The target is a type II toxin-antitoxin system mRNA interferase toxin of the RelE/StbE family, from Bacteria candidate phyla.

Target sequence: MNKDQQKVDYSKTFDKQLRKSPLKIKIAFRRRLELFLQNSFHPILNNHPLSGKLAGYRSINITGDWRAIYSKANNTKGDTLIVFEMIGTHSQLYKN

Starting binder: DPIDAAFLAFLAAIDQDDDDDDEEEPNGAVAVLERARRRGRRYRSNPAFAAFVSALRRSRSSSQ

Predicted complex (target, then binder):
Amino acid sequence: MNKDQQKVDYSKTFDKQLRKSPLKIKIAFRRRLELFLQNSFHPILNNHPLSGKLAGYRSINITGDWRAIYSKANNTKGDTLIVFEMIGTHSQLYKN
Amino acid sequence: DPIDAAFLAFLAAIDQDDDDDDEEEPNGAVAVLERARRRGRRYRSNPAFAAFVSALRRSRSSSQ
Repeated sequence: MNKDQQKVDYSKTFDKQLRKSPLKIKIAFRRRLELFLQNSFHPILNNHPLSGKLAGYRSINITGDWRAIYSKANNTKGDTLIVFEMIGTHSQLYKN
Repeated sequence: DPIDAAFLAFLAAIDQDDDDDDEEEPNGAVAVLERARRRGRRYRSNPAFAAFVSALRRSRSSSQ
């Protein structure tokens, strides 16, 4: 049996944040996405759900204090859609 | 290197967007994602990113 058929995309906000990020973060995201596609729960990703007002989103580690927030949804056919919503440092993402 | 080439194409594509929304940065994730939730889900549907993801999947030697 095949595992989930995963489609991966990104939001306009993620686009802007990645574009503005340092080159080292762009390269790290490439590496973490590769790992994510092999095993989304690889320990180095620290993949975990967010809570409270961010319920329904998940976080993975990119490098250092940089994180990516993504959402995961299934359509009625059982296909999985993963959308990277934001990328930034912990302080950028969780400041008020 | 086909993976690196696909990644560079993705990076080039994110440089070309038109910035038609107001800048809401440096707002935190709560503000940004609650606004996005109210507007509904938006996908970029970027072919360069899809090609990059496909190249990464093909490089795996074991399970999918």

Every structure and binding effect described here is a computational prediction, not a measurement.

## Step 1: I3V, D17S, N46S

If you make I3V, D17S and N46S in this binder, predicted binding goes up, and the variant becomes the working design. Loop residue S17 swaps a like-charge approach to target D15 for a hydrogen bond, plausibly relieving repulsion, and its backbone bonds to target R19. V3 settles against target R30, while S46 touches target Y10 without the former hydrogen bond. No single replacement can be credited.

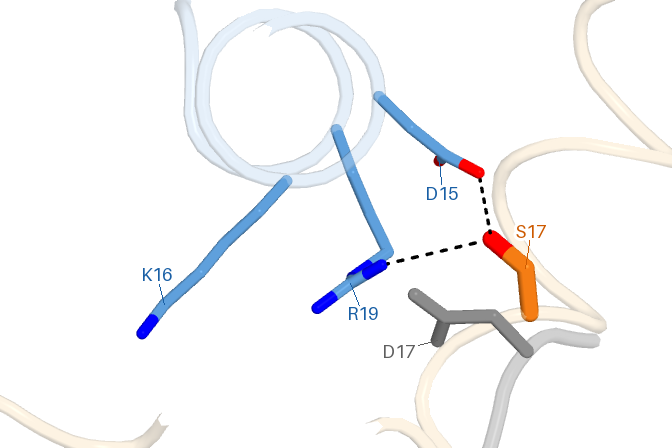
D17S near target D15, K16 and R19, with the old side chain gray, the new one orange and target residues blue. Dashes in these pictures mark polar contacts in a single prediction; the discussion ignores those that don't recur across predictions.

## Step 2: F7T, S59A

In the F7T/S59A variant, predicted recognition is far poorer than in the working design. In the first helix, F7 lies across target K26, I27 and R30. Threonine hydrogen-bonds to R30 but reaches neither of the others, probably a poor trade for the ring. S59 had only grazed the target.

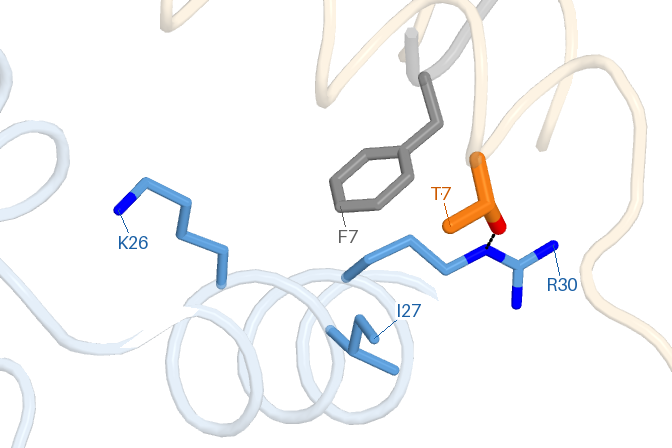
F7T beside target K26, I27 and R30.

## Step 3: S46N, L56T, R57T

The S46N/L56T/R57T variant is predicted to bind much more weakly than the working design. N46 regains its hydrogen bond to target Y10, but in the third helix T56 loses target L33, and T57 loses the bond to the target's Q6 backbone. Threonine may be too short at these sites.

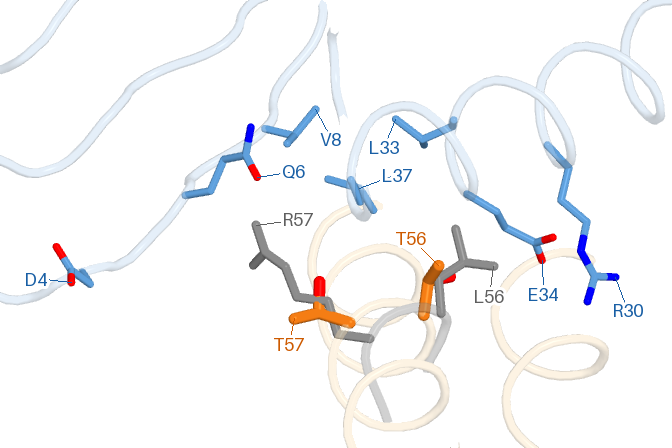
L56T and R57T with target Q6, L33, E34 and L37.

## Step 4: F10Y, E23I, R37Q, R42L

After F10Y, E23I, R37Q and R42L, the modelled interface is far less stable. The clearest loss is in the second helix, where Q37 gives up arginine's contact with target Y57 and its hydrogen bond to the target's A55 backbone. The new tyrosine keeps phenylalanine's partners, target Y10 and L18, and positions 23 and 42 were marginal already.

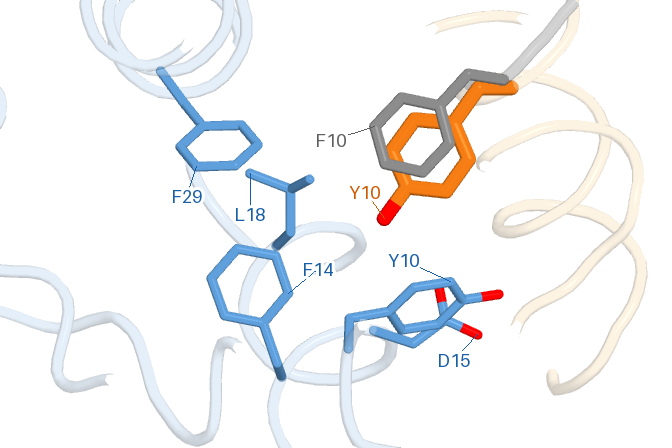
F10Y among target Y10, F14, L18 and F29.

## Step 5: R44E, F49L

The pair R44E and F49L underperforms the working design in predicted binding. Loop residue R44 makes a backbone hydrogen bond with target Y10 and a salt bridge with target D15. Glutamate loses both, and its charge likely suits the acidic D15 poorly. In the third helix, the smaller L49 no longer reaches target L33.

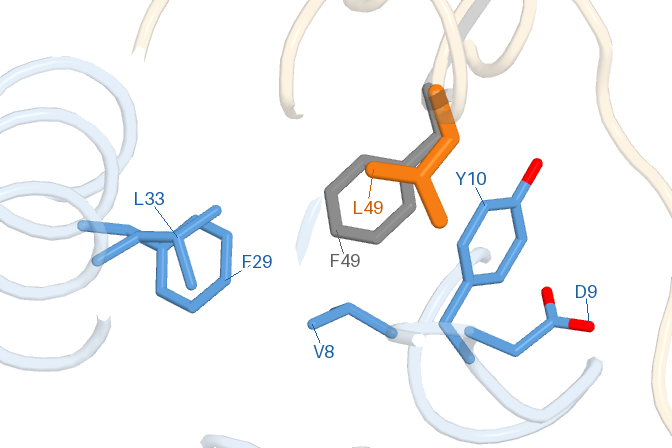
F49L with target V8, D9, Y10 and L33.

## Step 6: R60I, S62A

Incorporating R60I and S62A is predicted to boost affinity, and both join the working design. R60 only brushed target Q38, whereas isoleucine rests against target E34, L37 and Q38, extending the third helix's nonpolar face. Position 62 has no lasting contact either way, so I60 is the likelier cause, though it is not tested alone.

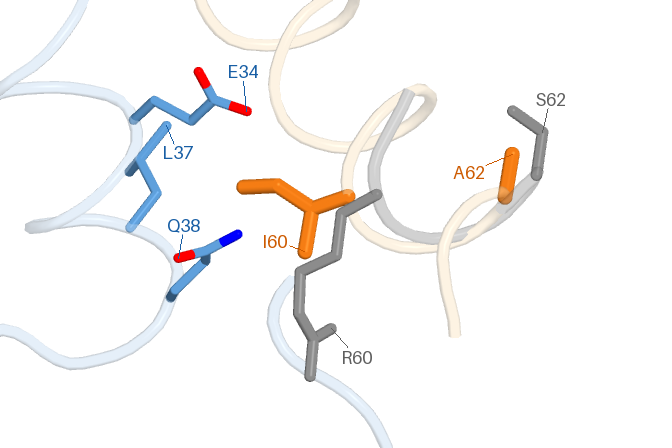
R60I and S62A with target E34, L37 and Q38.

## Step 7: D20E

If you make D20E, predicted binding stays about the same, and the working design keeps D20. Neither acid holds on to the target from this loop position. Binder R41 loses its salt bridge to target E85, at no evident cost.

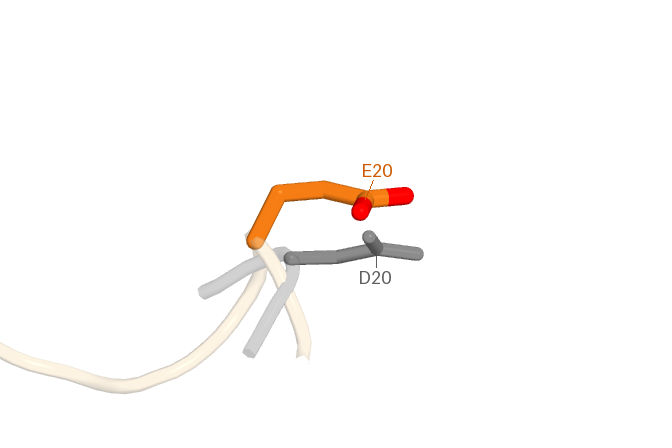
D20E, with no target residue close enough to draw.

## Step 8: D19H

In the D19H variant, predicted recognition improves, so H19 enters the working design. The loop aspartate formed a salt bridge with target R19, while histidine hydrogen-bonds to that arginine and lies against it. Here, ring contact plus a hydrogen bond appears to be worth more than a charge pair.

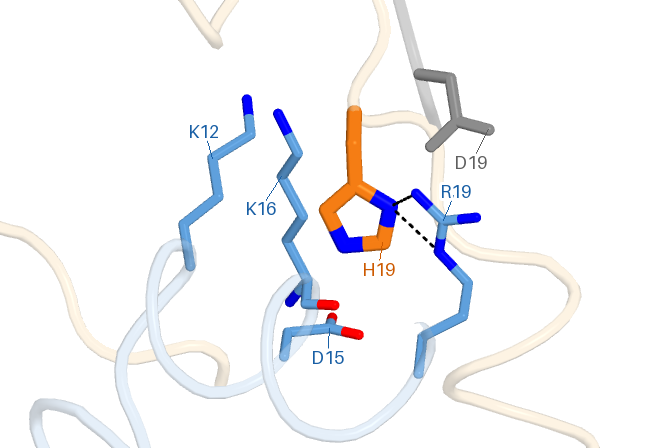
D19H near target K12, D15, K16 and R19.

## Step 9: H19F, E24R, R44Q, I60D

With H19F, E24R, R44Q and I60D, the variant is expected to bind far more weakly than the working design. F19 leaves target R19 for K12 and D15. Q44 keeps the backbone bond with target Y10 but cannot form the salt bridge to D15. D60 hydrogen-bonds to target Q38 while abandoning E34 and L37, and position 24 stays peripheral. Several losses may add up.

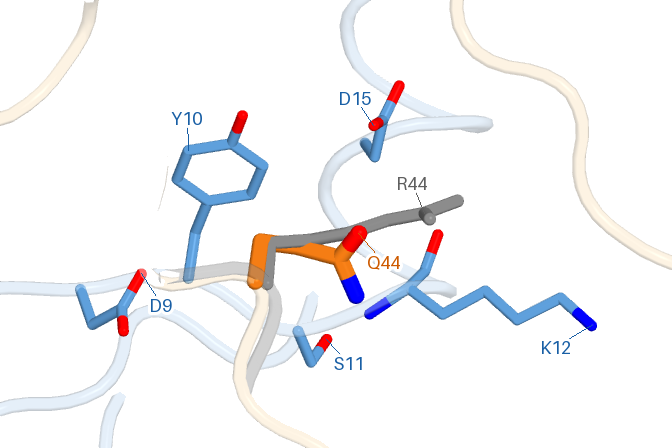
R44Q beside target Y10, S11, K12 and D15.

## Step 10: A9G

After A9G, the modelled interface is about as stable as before, and the working design keeps alanine. Neither residue engages the target from this first-helix position. Binder F10 picks up target F29 without a clear benefit.

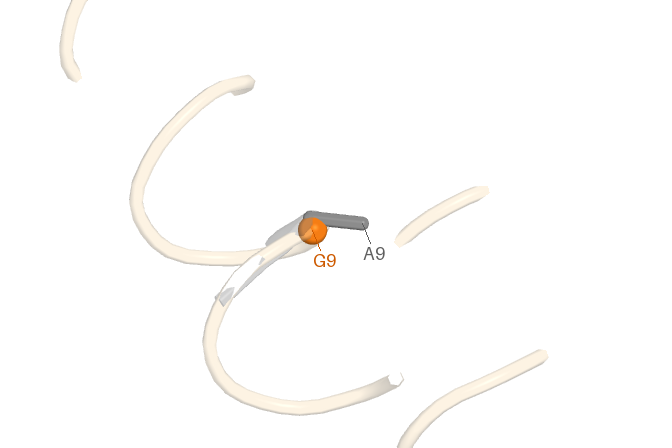
A9G, with no target residue near enough to show.

## Step 11: H19D, G28N, A29P

The set H19D, G28N and A29P falls far short of the working design in predicted binding. D19 makes none of histidine's contacts with target R19, and N28 loses glycine's glancing ones. In the second helix, A29 makes a backbone hydrogen bond with target L93. Proline, which has no amide hydrogen, loses that bond along with the contact to target L54.

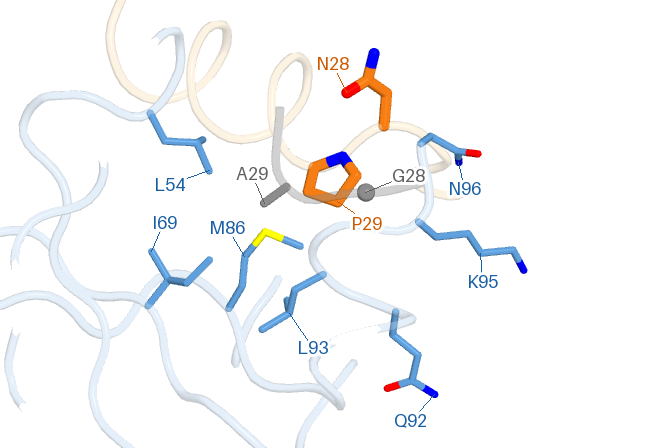
A29P and G28N near target L54, M86, L93 and K95.

## Step 12: I14Y, Y43W, L56Y, Q64M

Incorporating I14Y, Y43W, L56Y and Q64M sharply reduces predicted affinity. The variant cannot be placed reliably on the target, so its contacts offer no explanation. In the working design, I14 meets target L18 and R19, and L56 meets target L33, E34 and L37. Bulky rings might crowd these sites.

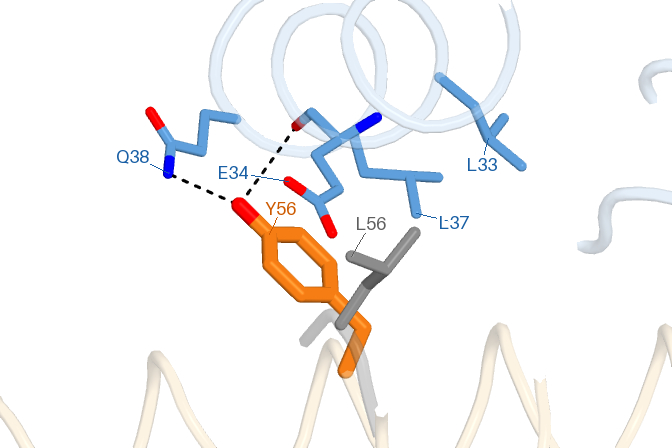
L56Y with target L33, E34, L37 and Q38.

## Step 13: E34S, I60Q

If you make E34S and I60Q, predicted binding goes down. In the second helix, S34 loses glutamate's contact with target K53. Q60 hydrogen-bonds to the target's E34 backbone and still touches Q38, but leaves L37. As with D60, a polar bond may not repay the lost nonpolar contact.

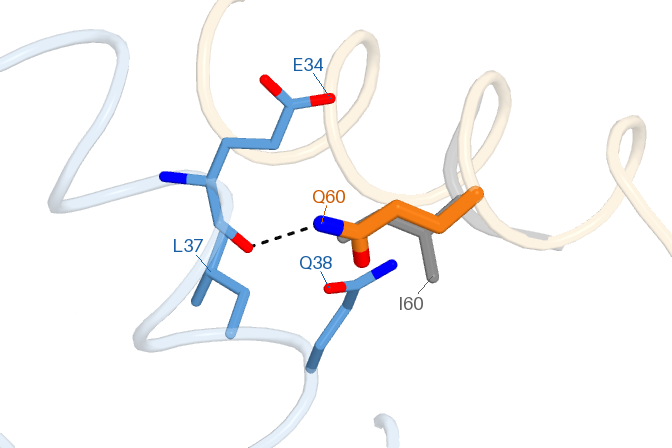
I60Q beside target E34, L37 and Q38.

## Step 14: D4T, S17T

In the D4T/S17T variant, predicted recognition is poorer than in the working design. T4, in the first helix, cannot keep aspartate's salt bridge with target R30. T17 retains a hydroxyl yet loses the hydrogen bond to target D15, perhaps because its methyl group changes the fit. Either loss could be responsible.

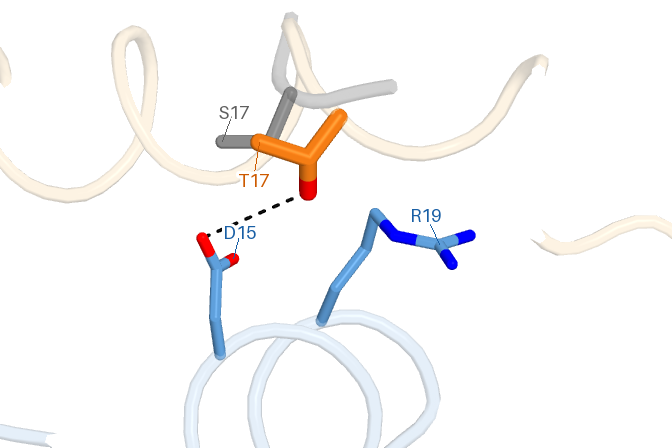
S17T near target D15 and R19.

## Step 15: D20E, N27Q, L33I, Y43P

The variant with D20E, N27Q, L33I and Y43P is predicted to bind tighter, and it becomes the working design. The replaced residues hardly explain why. E20 stays off the target, Q27 only skims it, I33 keeps target L54, Y57 and E85 but loses M86, and P43 keeps target D9 but loses L81 and V83.

The gain may come from nearby residues. Binder R41 now hydrogen-bonds to target S71 and the L81 backbone, and binder D22 forms a salt bridge with target R19.

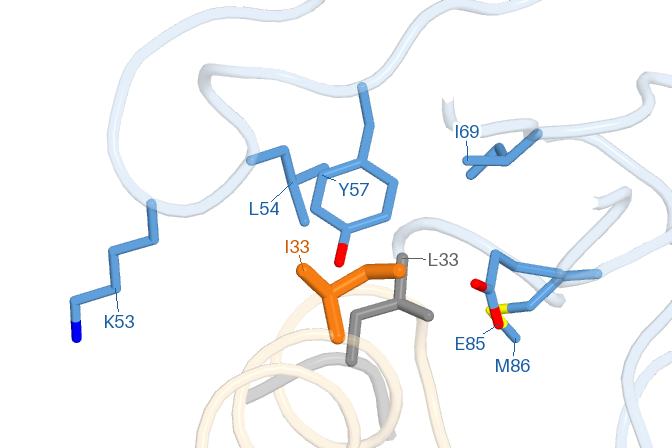
L33I among target L54, Y57, E85 and M86.

## Step 16: R44Y

After R44Y, the modelled interface is less stable, and the working design keeps arginine. Tyrosine loses the backbone bond with target Y10, the salt bridge to D15 and the contacts with S11 and K12. Binder R41, P43 and S46 also lose contacts, suggesting that R44 anchors this loop.

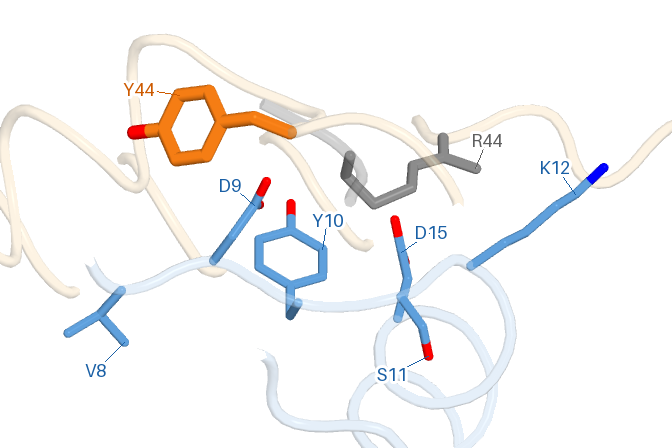
R44Y with target D9, Y10, S11, K12 and D15.

## The final design

The best design comes from step 15. It has a confidently modelled interface and is predicted to bind far better than the start, carrying I3V, D17S, D19H, D20E, N27Q, L33I, Y43P, N46S, R60I and S62A.

Final binder: DPVDAAFLAFLAAIDQSDHEDDEEEPQGAVAVIERARRRGRRPRSSPAFAAFVSALRRSISASQ

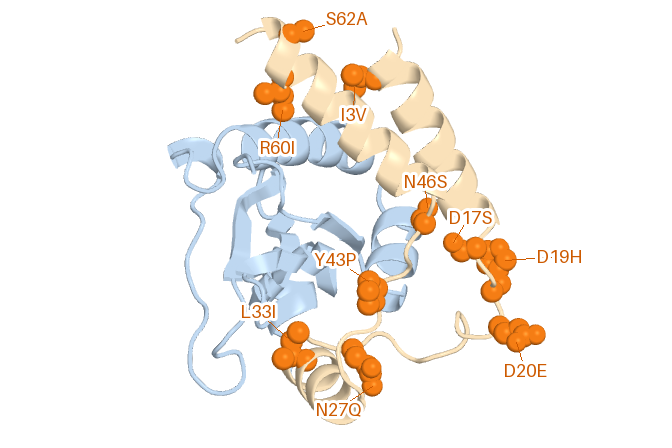
The final complex, with the target pale blue, the binder pale orange and side chains that differ from the start as orange spheres.

## What this target wants

The predictions favor nonpolar contact from all three binder helices. F7, F10 and I14 cover the target from L18 to R30, plus Y10. A29, V30 and I33 meet the area around target L54, while F49, F52, L56 and I60 span target V8 to Y10 and L33 to Q38.

Among polar positions, single replacements support arginine at 44, pairing with target D15, and histidine over aspartate at 19, against target R19. Grouped replacements suggest keeping an acid at 4 for target R30, serine at 17 for target D15, and long arginines at 37 and 57 to reach the target's backbone. Positions 9 and 20 tolerate the small changes tried.

With the same caution about grouped changes, the predictions disfavor an acid facing target D15, proline at 29, smaller side chains at 7, 49 and 56, polar ones at 60, and adding several bulky rings at once.